# Side chains at a monooxygenase interface

The target is a Hyphomonadaceae protein annotated as an antibiotic biosynthesis monooxygenase, or possibly one domain of it.

Target sequence: MIGVTAKLEIQDGKQEEFEAIAKELVAKVNANEEGCLMYQLFKTQNSKTSYVFMEQYNSIDAIITHGKTEYFQAAQQKLGGCLAGAPVIEMHDLIG

Starting minibinder, 64 residues in three helices: SKEIKKKYLNDMKENFEIFKGLGIKWIKEAEPKIEELIKEAENTDDDEVLEELLKVLIKAANMF

A model of the two together, with the target as the first chain:
């Protein structure tokens, strides 16, 4: 079990565009990726532009599979135009 | 196991080529480090090298 957190900063004024694209991605991941146990987008409290993806995969293979999907690659190209900077991504071991 | 680790290395190399083809800016900046780790992983069975390669690839590709 592998946890992933991806903290994103979005360009001010692009939050609605970002959320629309990201919500479609979330729906496709949850519908198609059996190895992905959690994939959800959160908006950080008390911020205009900060978001976090919270994700859980059953294996490294599931993470690799996620990166290969056509809908993820398409979403990543579109979302890149919304980002204010590089995401901060961390991987976590399941402890409990 | 060694067989599972070899599969992961090959899959990560494939993802690296996909992301390079997409023109992802951050993958280009990380390319020398990723190539170094791939070469190192091909020459050792050390789990730590594969784990580092995965971390660098995920971060550079901004996989979320």
């Amino acid at each position: 079990m592998i946890g992933v957190t991806a903290k994103l900063e979005i360009q001010d004024g692009k939050q609605e565009e970002f959320e629309a694209i990201a919500k479609e991605l979330v729906a496709k991941v949850n519908a198609n990726e059996e190895g992905c146990l959690m994939y959800q987008l959160f908006k950080t409290q008390n911020s205009k532009t900060s978001y976090v993806f919270m994700e859980q995969y059953n294996s490294i293979d599931a993470i690799i599979t996620h990166g290969k999907t056509e809908y993820f690659q398409a979403a990543q190209q579109k979302l890149g135009g919304c980002l204010a900077g590089a995401p901060v991504i961390e991987m976590h071991d399941l402890i409990g | 196991s060694k067989e599972i680790k070899k599969k992961y290395l090959n899959d990560m190399k494939e993802n690296f080529e996909i992301f390079k083809g997409l023109g992802i800016k951050w993958i280009k900046e990380a390319e020398p480090k990723i190539e170094e780790l791939i070469k190192e992983a091909e020459n050792t069975d050390d789990d730590e090298v594969l784990e580092e390669l995965l971390k660098v690839l995920i971060k550079a590709a901004n996989m979320f």

The site spans a helical stretch of the target, including I60, D61, I64, K68, F72 and Q76, and neighbouring strands bearing Y39, F53, I89 and M91. Nothing here is measured; every structure and effect is predicted.

Each mutant is built on the reference, the best design so far, and compared with it. The starting design is the first reference.

## 1. M12Y and W26E

Binder M12, in helix 1, rests on target I64, and binder W26, in helix 2, lies against target L83, G85, A86 and P87. If we make M12Y and W26E, do we lose affinity?

Prediction: No, we gain it, and this mutant becomes the reference. Y12 only grazes target I64, as E26 does target A86. The binder shifts, bringing its N15 and I18 to target Q76 and its Y8 to target K68, while its K7 loses a salt bridge to target D61. The gain may come from this repositioning, but neither mutation can be credited alone.

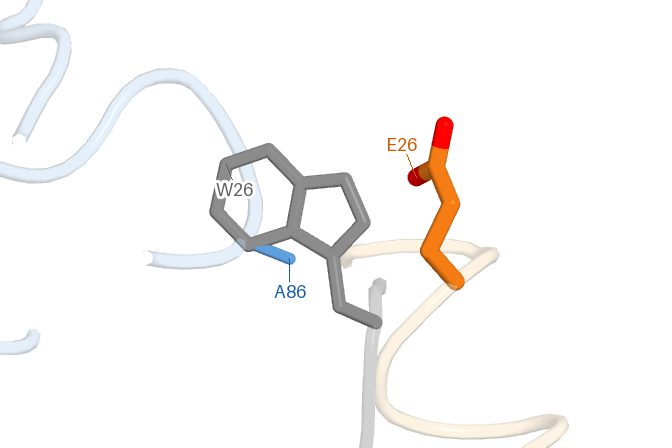
W26E near target A86, with the old side chain gray, the new one orange and the target's residues blue. These views use one predicted model apiece and draw its polar contacts as dashes; a bond that most other predictions lack is treated as absent in the text.

## 2. I24D and I27N

Binder I24, in a loop, touches target G85, and binder I27, in helix 2, touches target A86. Is I24D with I27N a neutral change as far as binding goes?

Prediction: No, it's highly detrimental, and the binder cannot be placed reliably. Polar side chains probably suit this glycine and alanine patch poorly, since they must shed water to cover it.

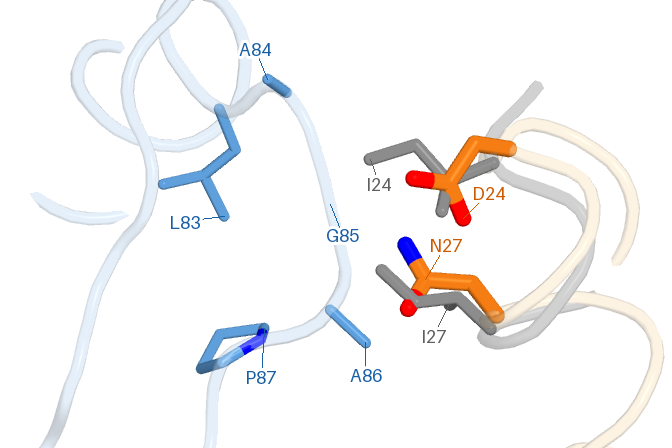
I24D and I27N on the reference pose, beside target L83 through P87.

## 3. E26D and I58R

Binder E26 skims target A86, while binder I58, in helix 3, sits against target I63 and M91. With E26D and I58R, would the binder hold on more firmly?

Prediction: No, far less firmly. No dependable pose emerges. A long, charged arginine between two hydrophobic residues is a plausible cause, though E26D may contribute.

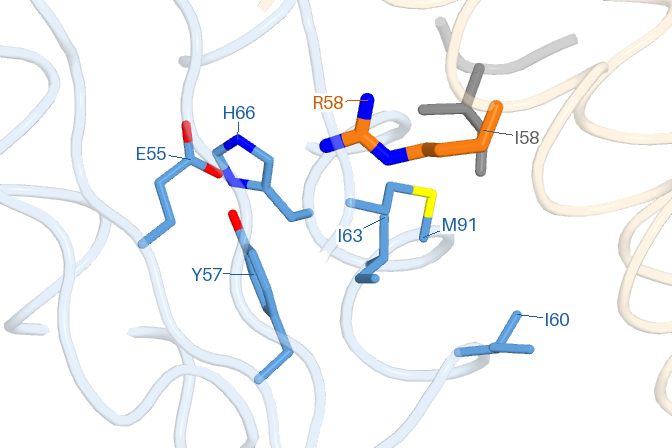
I58R among target E55, Y57, I60, I63, H66 and M91.

## 4. K5N and E51K

Binder K5, in helix 1, leans on target I64, and binder E51, in helix 3, on target I60. What's the effect of K5N and E51K on binding?

Prediction: Negative. Neither new residue keeps a lasting contact, and the binder moves, its N15 and I18 leaving target Q76. The carbon stems of the old side chains may help steady the reference pose.

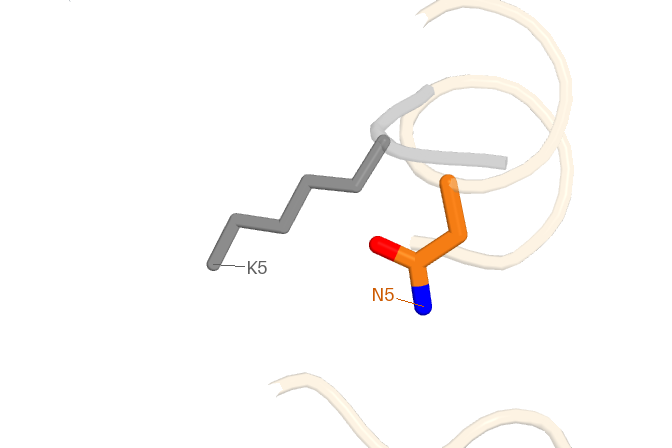
K5N, with no target residue near enough to be drawn.

## 5. K55N and K59R

In binder helix 3, K55 and K59 both touch target M91, and K59 also reaches target I89. If we make K55N and K59R, do we lose affinity?

Prediction: Yes, affinity falls steeply, and the binder's position becomes uncertain. The lysines seem to offer their carbon chains to this hydrophobic strand, a role that short asparagine or broad-tipped arginine may fill poorly.

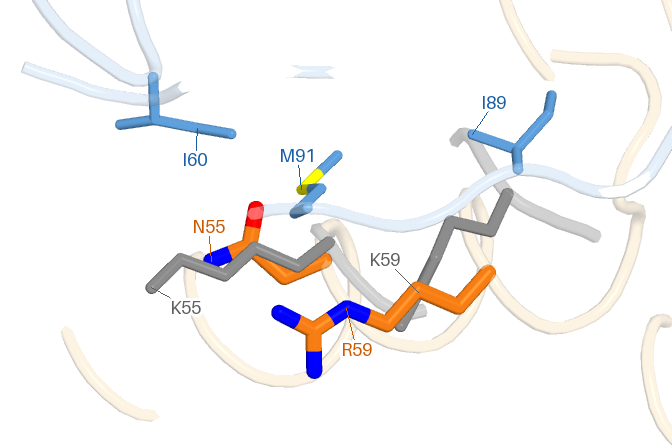
K55N and K59R on the reference pose, with target I60, I89 and M91.

## 6. D11F and F64I

Binder D11, in helix 1, brushes target K68. The binder's last residue, F64, nestles among target A6, L8, F53, Q76, L79 and P87, with a backbone hydrogen bond to target Y39. Is D11F with F64I neutral for binding?

Prediction: No, it's severely detrimental. No credible complex forms. Isoleucine may leave the ring's pocket partly empty, although the effect of D11F cannot be separated out.

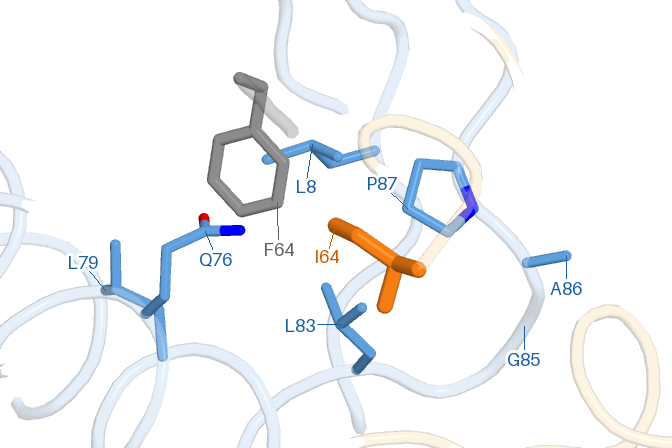
F64I on the reference pose, with target residues including L8, Q76, L79 and P87.

## 7. F19L and I58F

Binder F19, in helix 1, covers target Q76, G80 and L83, and binder I58 meets target I63 and M91. Would F19L and I58F give a firmer hold?

Prediction: No, a much weaker one, with no trustworthy placement. Both positions remain hydrophobic, which suggests that size and shape matter at one or both.

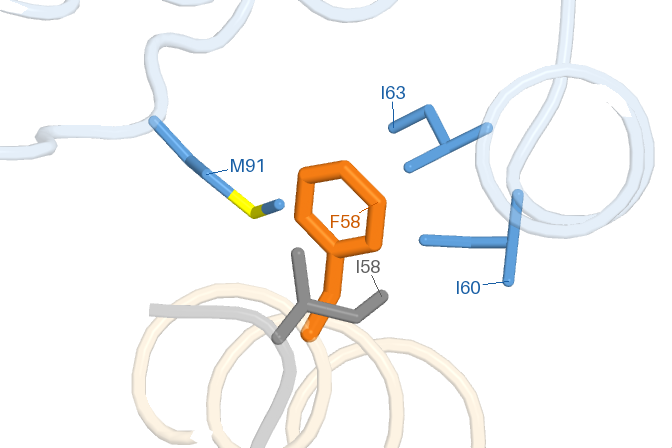
I58F beside target I60, I63 and M91.

## 8. L22T and F64V

Binder L22, in helix 1, lies over target G80 and G81, while binder F64 fills the pocket by target F53 and L79. What's the effect of L22T and F64V, in brief?

Prediction: Strongly negative. The pose is unresolved. Both replacements are smaller and threonine is polar, so lost hydrophobic packing is a likely reason.

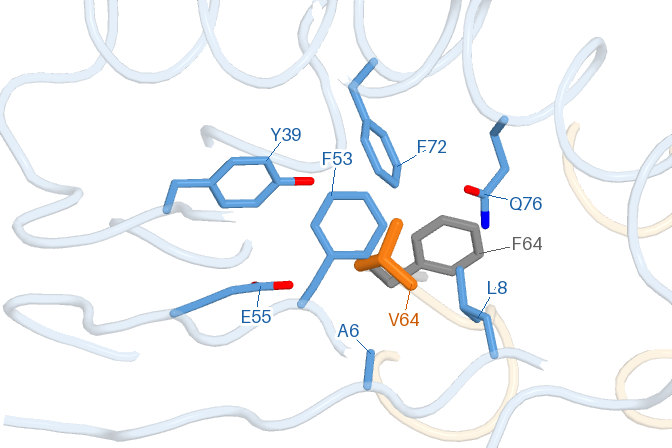
F64V with target A6, L8, Y39, F53, E55, F72 and Q76.

## 9. L22M and I27S

Binder L22 contacts target G80 and G81, and binder I27 contacts target A86. If we make L22M and I27S, do we lose affinity?

Prediction: Yes, affinity falls. With no reliable pose, the cause is unclear. Serine offers little nonpolar surface, and flexible methionine may fit less snugly than leucine.

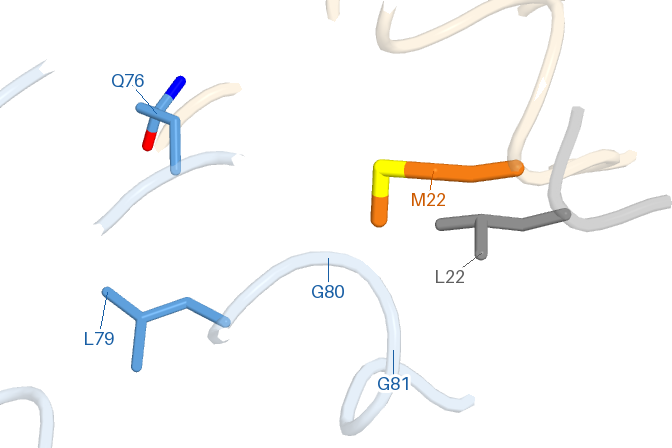
L22M on the reference pose, near target Q76, L79, G80 and G81.

## 10. Y8N and Y12V

In binder helix 1, Y8 rests against target K68 and Y12 just reaches target I64. Is Y8N with Y12V a neutral change?

Prediction: No, it's detrimental. V12 settles on target I64, but N8 only skims target I60, D61 and I64. The pose shifts, and binder N15 and I18 let go of target Q76. Losing two rings may cost more than the valine contact returns.

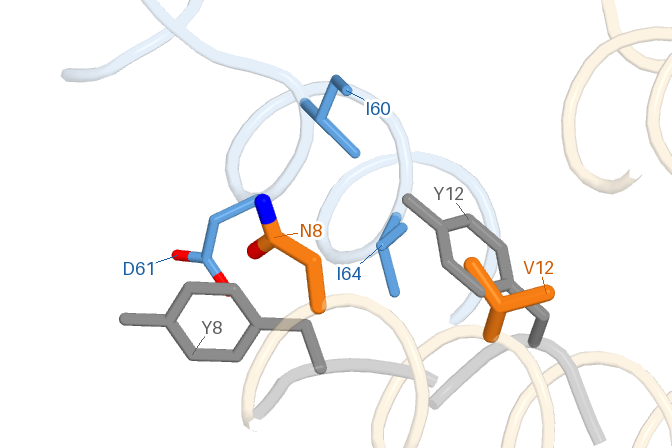
Y8N and Y12V facing target I60, D61 and I64.

## 11. I24A and F64L

Binder I24 touches target G85, and binder F64 occupies the hydrophobic pocket. With I24A and F64L, would the binder grip more firmly?

Prediction: No, much less firmly, and it finds no convincing position. Leucine may be a poor substitute for a flat aromatic ring, and alanine may also give up packing in the loop.

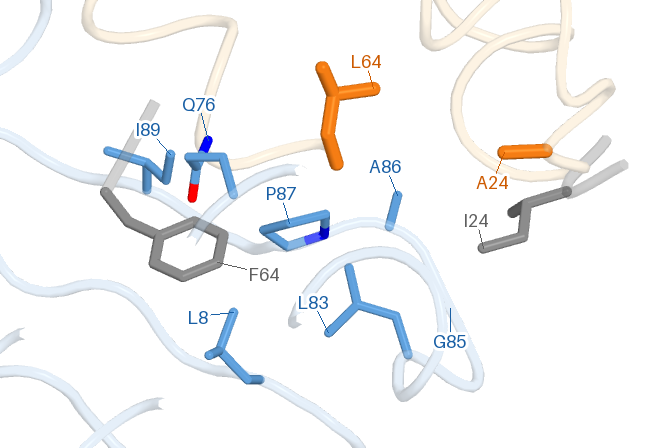
I24A and F64L on the reference pose, with target residues including L8, Q76, G85 and P87.

## 12. N15L and E48K

Binder N15, in helix 1, hydrogen-bonds to target Q76, while binder E48, in helix 3, has no regular partner on the target. What's the effect of N15L and E48K, in brief?

Prediction: Strongly positive. This mutant becomes the reference, retaining M12Y and W26E. L15 lies against target I64, G67 and K68. The binder shifts, restoring its K7 salt bridge to target D61 and its Y8 contacts with target I60 and D61. Leucine probably suits the nonpolar surface formed by isoleucine, glycine and a lysine stem. K48 makes no steady contact, but its charge could still contribute.

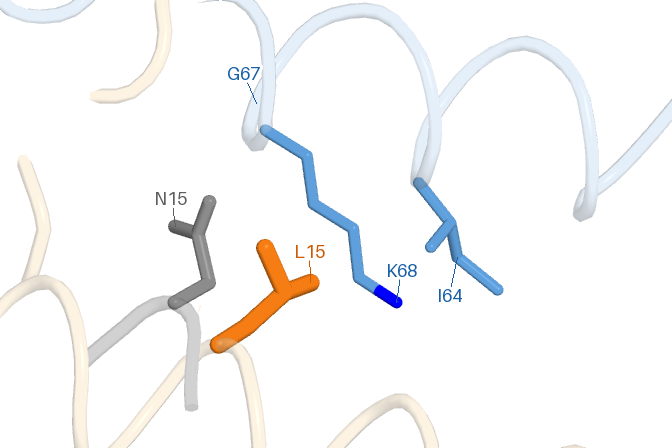
N15L with target I64, G67 and K68.

## 13. K7N and A61M

Binder K7, in helix 1, pairs with target D61, and binder A61, in helix 3, has a backbone hydrogen bond to target Q76. If we make K7N and A61M, do we lose affinity?

Prediction: Yes, affinity falls. M61 keeps the backbone bond, but N7 loses the salt bridge and binder I24 leaves target Q76. Binder K6 now pairs with target D61, apparently without making up the loss.

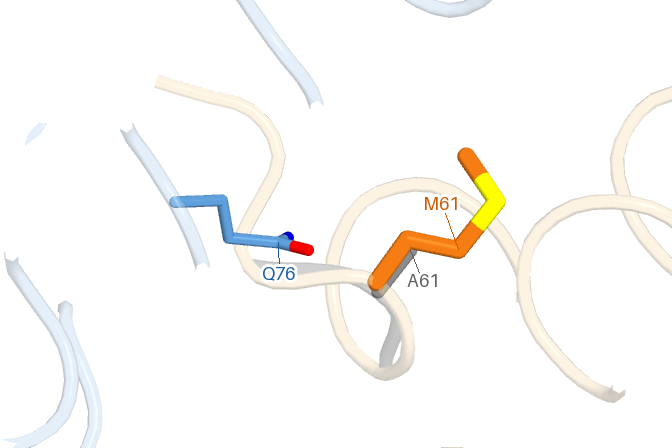
A61M beside target Q76.

## 14. I58V and F64H

In this reference, binder I58 touches target M91. Binder F64 sits among target L25, F53, F72, Q76 and L79, with backbone hydrogen bonds to target Y39 and H66. Is I58V with F64H neutral for binding?

Prediction: No, it's very detrimental, leaving no well-defined pose. Histidine keeps a ring but may be too polar for the pocket, and valine may fall short of target M91.

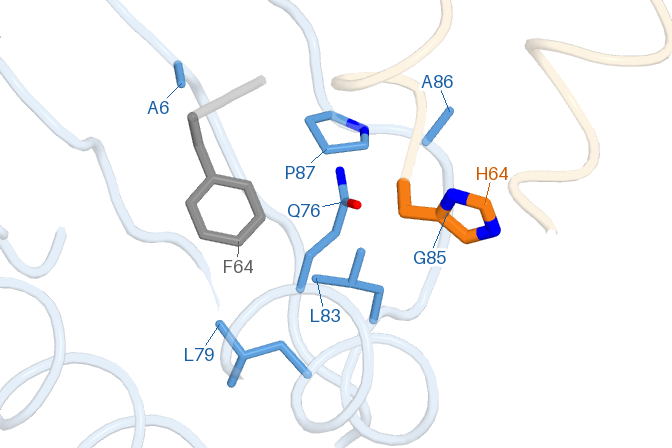
F64H on the reference pose, with target residues including A6, Q76, L79 and P87.

## 15. Y12E and A61S

Binder Y12 now covers target I60 and I64, and binder A61 bonds through its backbone to target Q76. Would Y12E and A61S make the hold firmer?

Prediction: No, far looser. S61 preserves the backbone bond, but E12 hardly reaches target I64, and binder L15 loses target I64 and K68. A carboxylate facing two isoleucines, close to the target's acidic D61, is the likelier culprit.

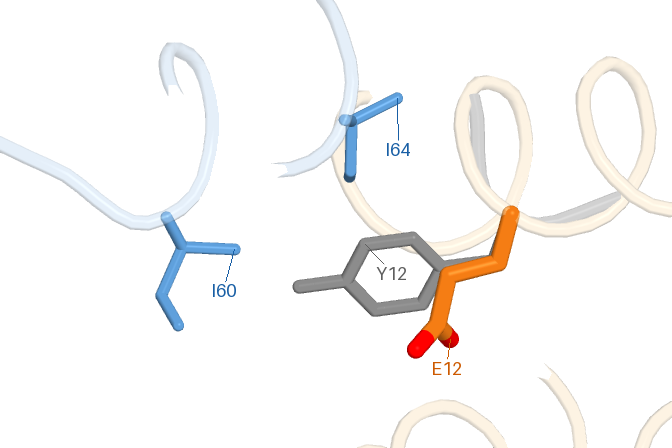
Y12E opposite target I60 and I64.

## 16. I27Y and F64L

Binder I27 has no persistent target contact in this reference, while binder F64 sits in its pocket. What's the effect of I27Y and F64L, in brief?

Prediction: Strongly negative, with no clear binding arrangement. F64L fares this badly with two different partners, which points to the missing ring without proving it responsible.

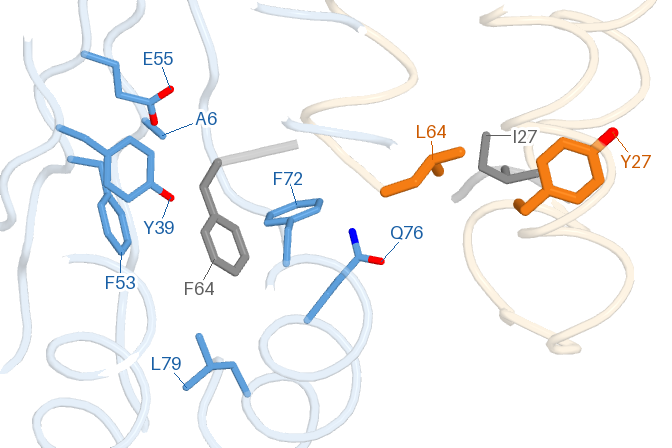
I27Y and F64L on the reference pose, with target residues including Y39, F53, F72 and L79.

## 17. D11Q and I24R

Binder D11 touches target I64 and forms a salt bridge with target K68, but lies near the like charge of target D61. Binder I24 rests on target Q76. If we make D11Q and I24R, do we lose affinity?

Prediction: Yes, a great deal. Q11 keeps target I64 and hydrogen-bonds to target D61, while R24 only brushes target Q76. Binder Y8 loses target I64, and binder F19 loses target F72. The lost salt bridge and packing seem to outweigh any relief from repulsion.

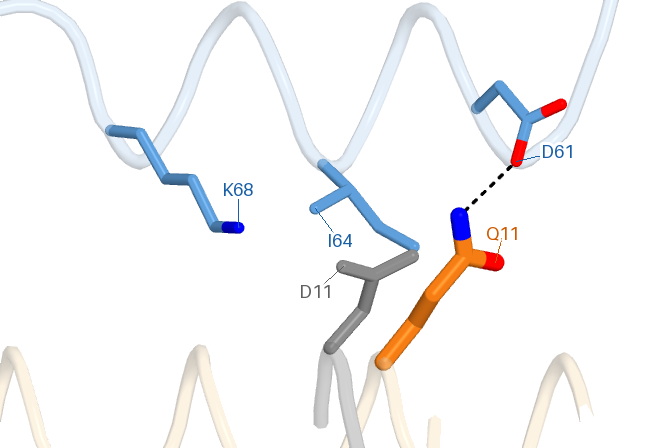
D11Q with target D61, I64 and K68.

## 18. L15A and L22S

Binder L15 spans target I64, G67 and K68, and binder L22 lies along target Q73 and Q77. Is L15A with L22S a neutral change?

Prediction: No, it's highly detrimental. A15 reaches only target K68, S22 makes a backbone hydrogen bond to target Q77, and binder D11 loses its salt bridge. The smaller side chains probably leave helix 1 less well seated.

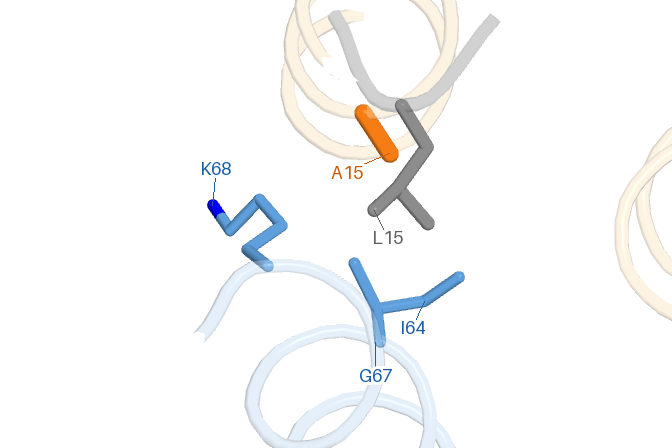
L15A with target I64, G67 and K68.

## What the predictions favor

The best design is mutant 12, which carries M12Y, N15L, W26E and E48K. It is predicted to bind far better than the start, and its interface is modelled with confidence.

Final sequence: SKEIKKKYLNDYKELFEIFKGLGIKEIKEAEPKIEELIKEAENTDDDKVLEELLKVLIKAANMF

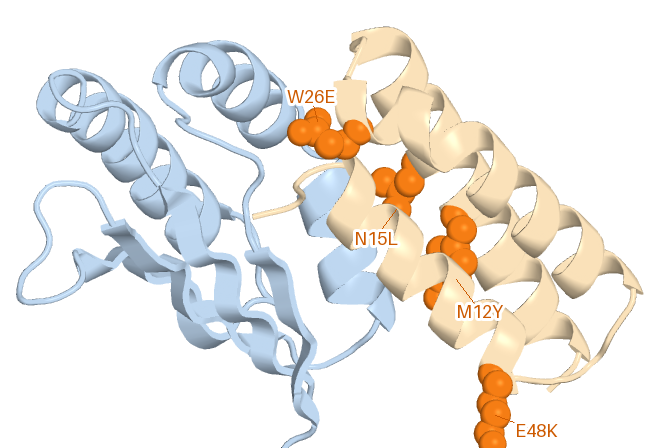
The whole final complex, with the target pale blue, the binder pale orange and the side chains that differ from the start as orange spheres.

Because the mutations come in pairs, preferences at single positions are inferences. Along binder helix 1, the predictions favor substantial nonpolar surface: Y8 and Y12 over target I60 and I64, L15 and F19 around target G67, and L22 against target Q73 and Q77. Complementary charges border this strip, with binder K7 meeting target D61 and binder D11 and E14 meeting target K68.

At the binder's other end, they favor phenylalanine at position 64, in the pocket lined by target L25, F53, F72 and L79. Every mutant with isoleucine, valine, leucine or histidine there is predicted to bind far worse. They also favor binder I58 and K59 against target M91 and I89, and binder I24 against target Q76, which the backbone of binder residues 61 and 62 holds as well.

The changes to avoid, on these predictions, are shrinking the hydrophobic anchors, resizing binder position 58, putting a charge at binder positions 12, 24 or 58, and trading the bordering salt bridges for neutral amides.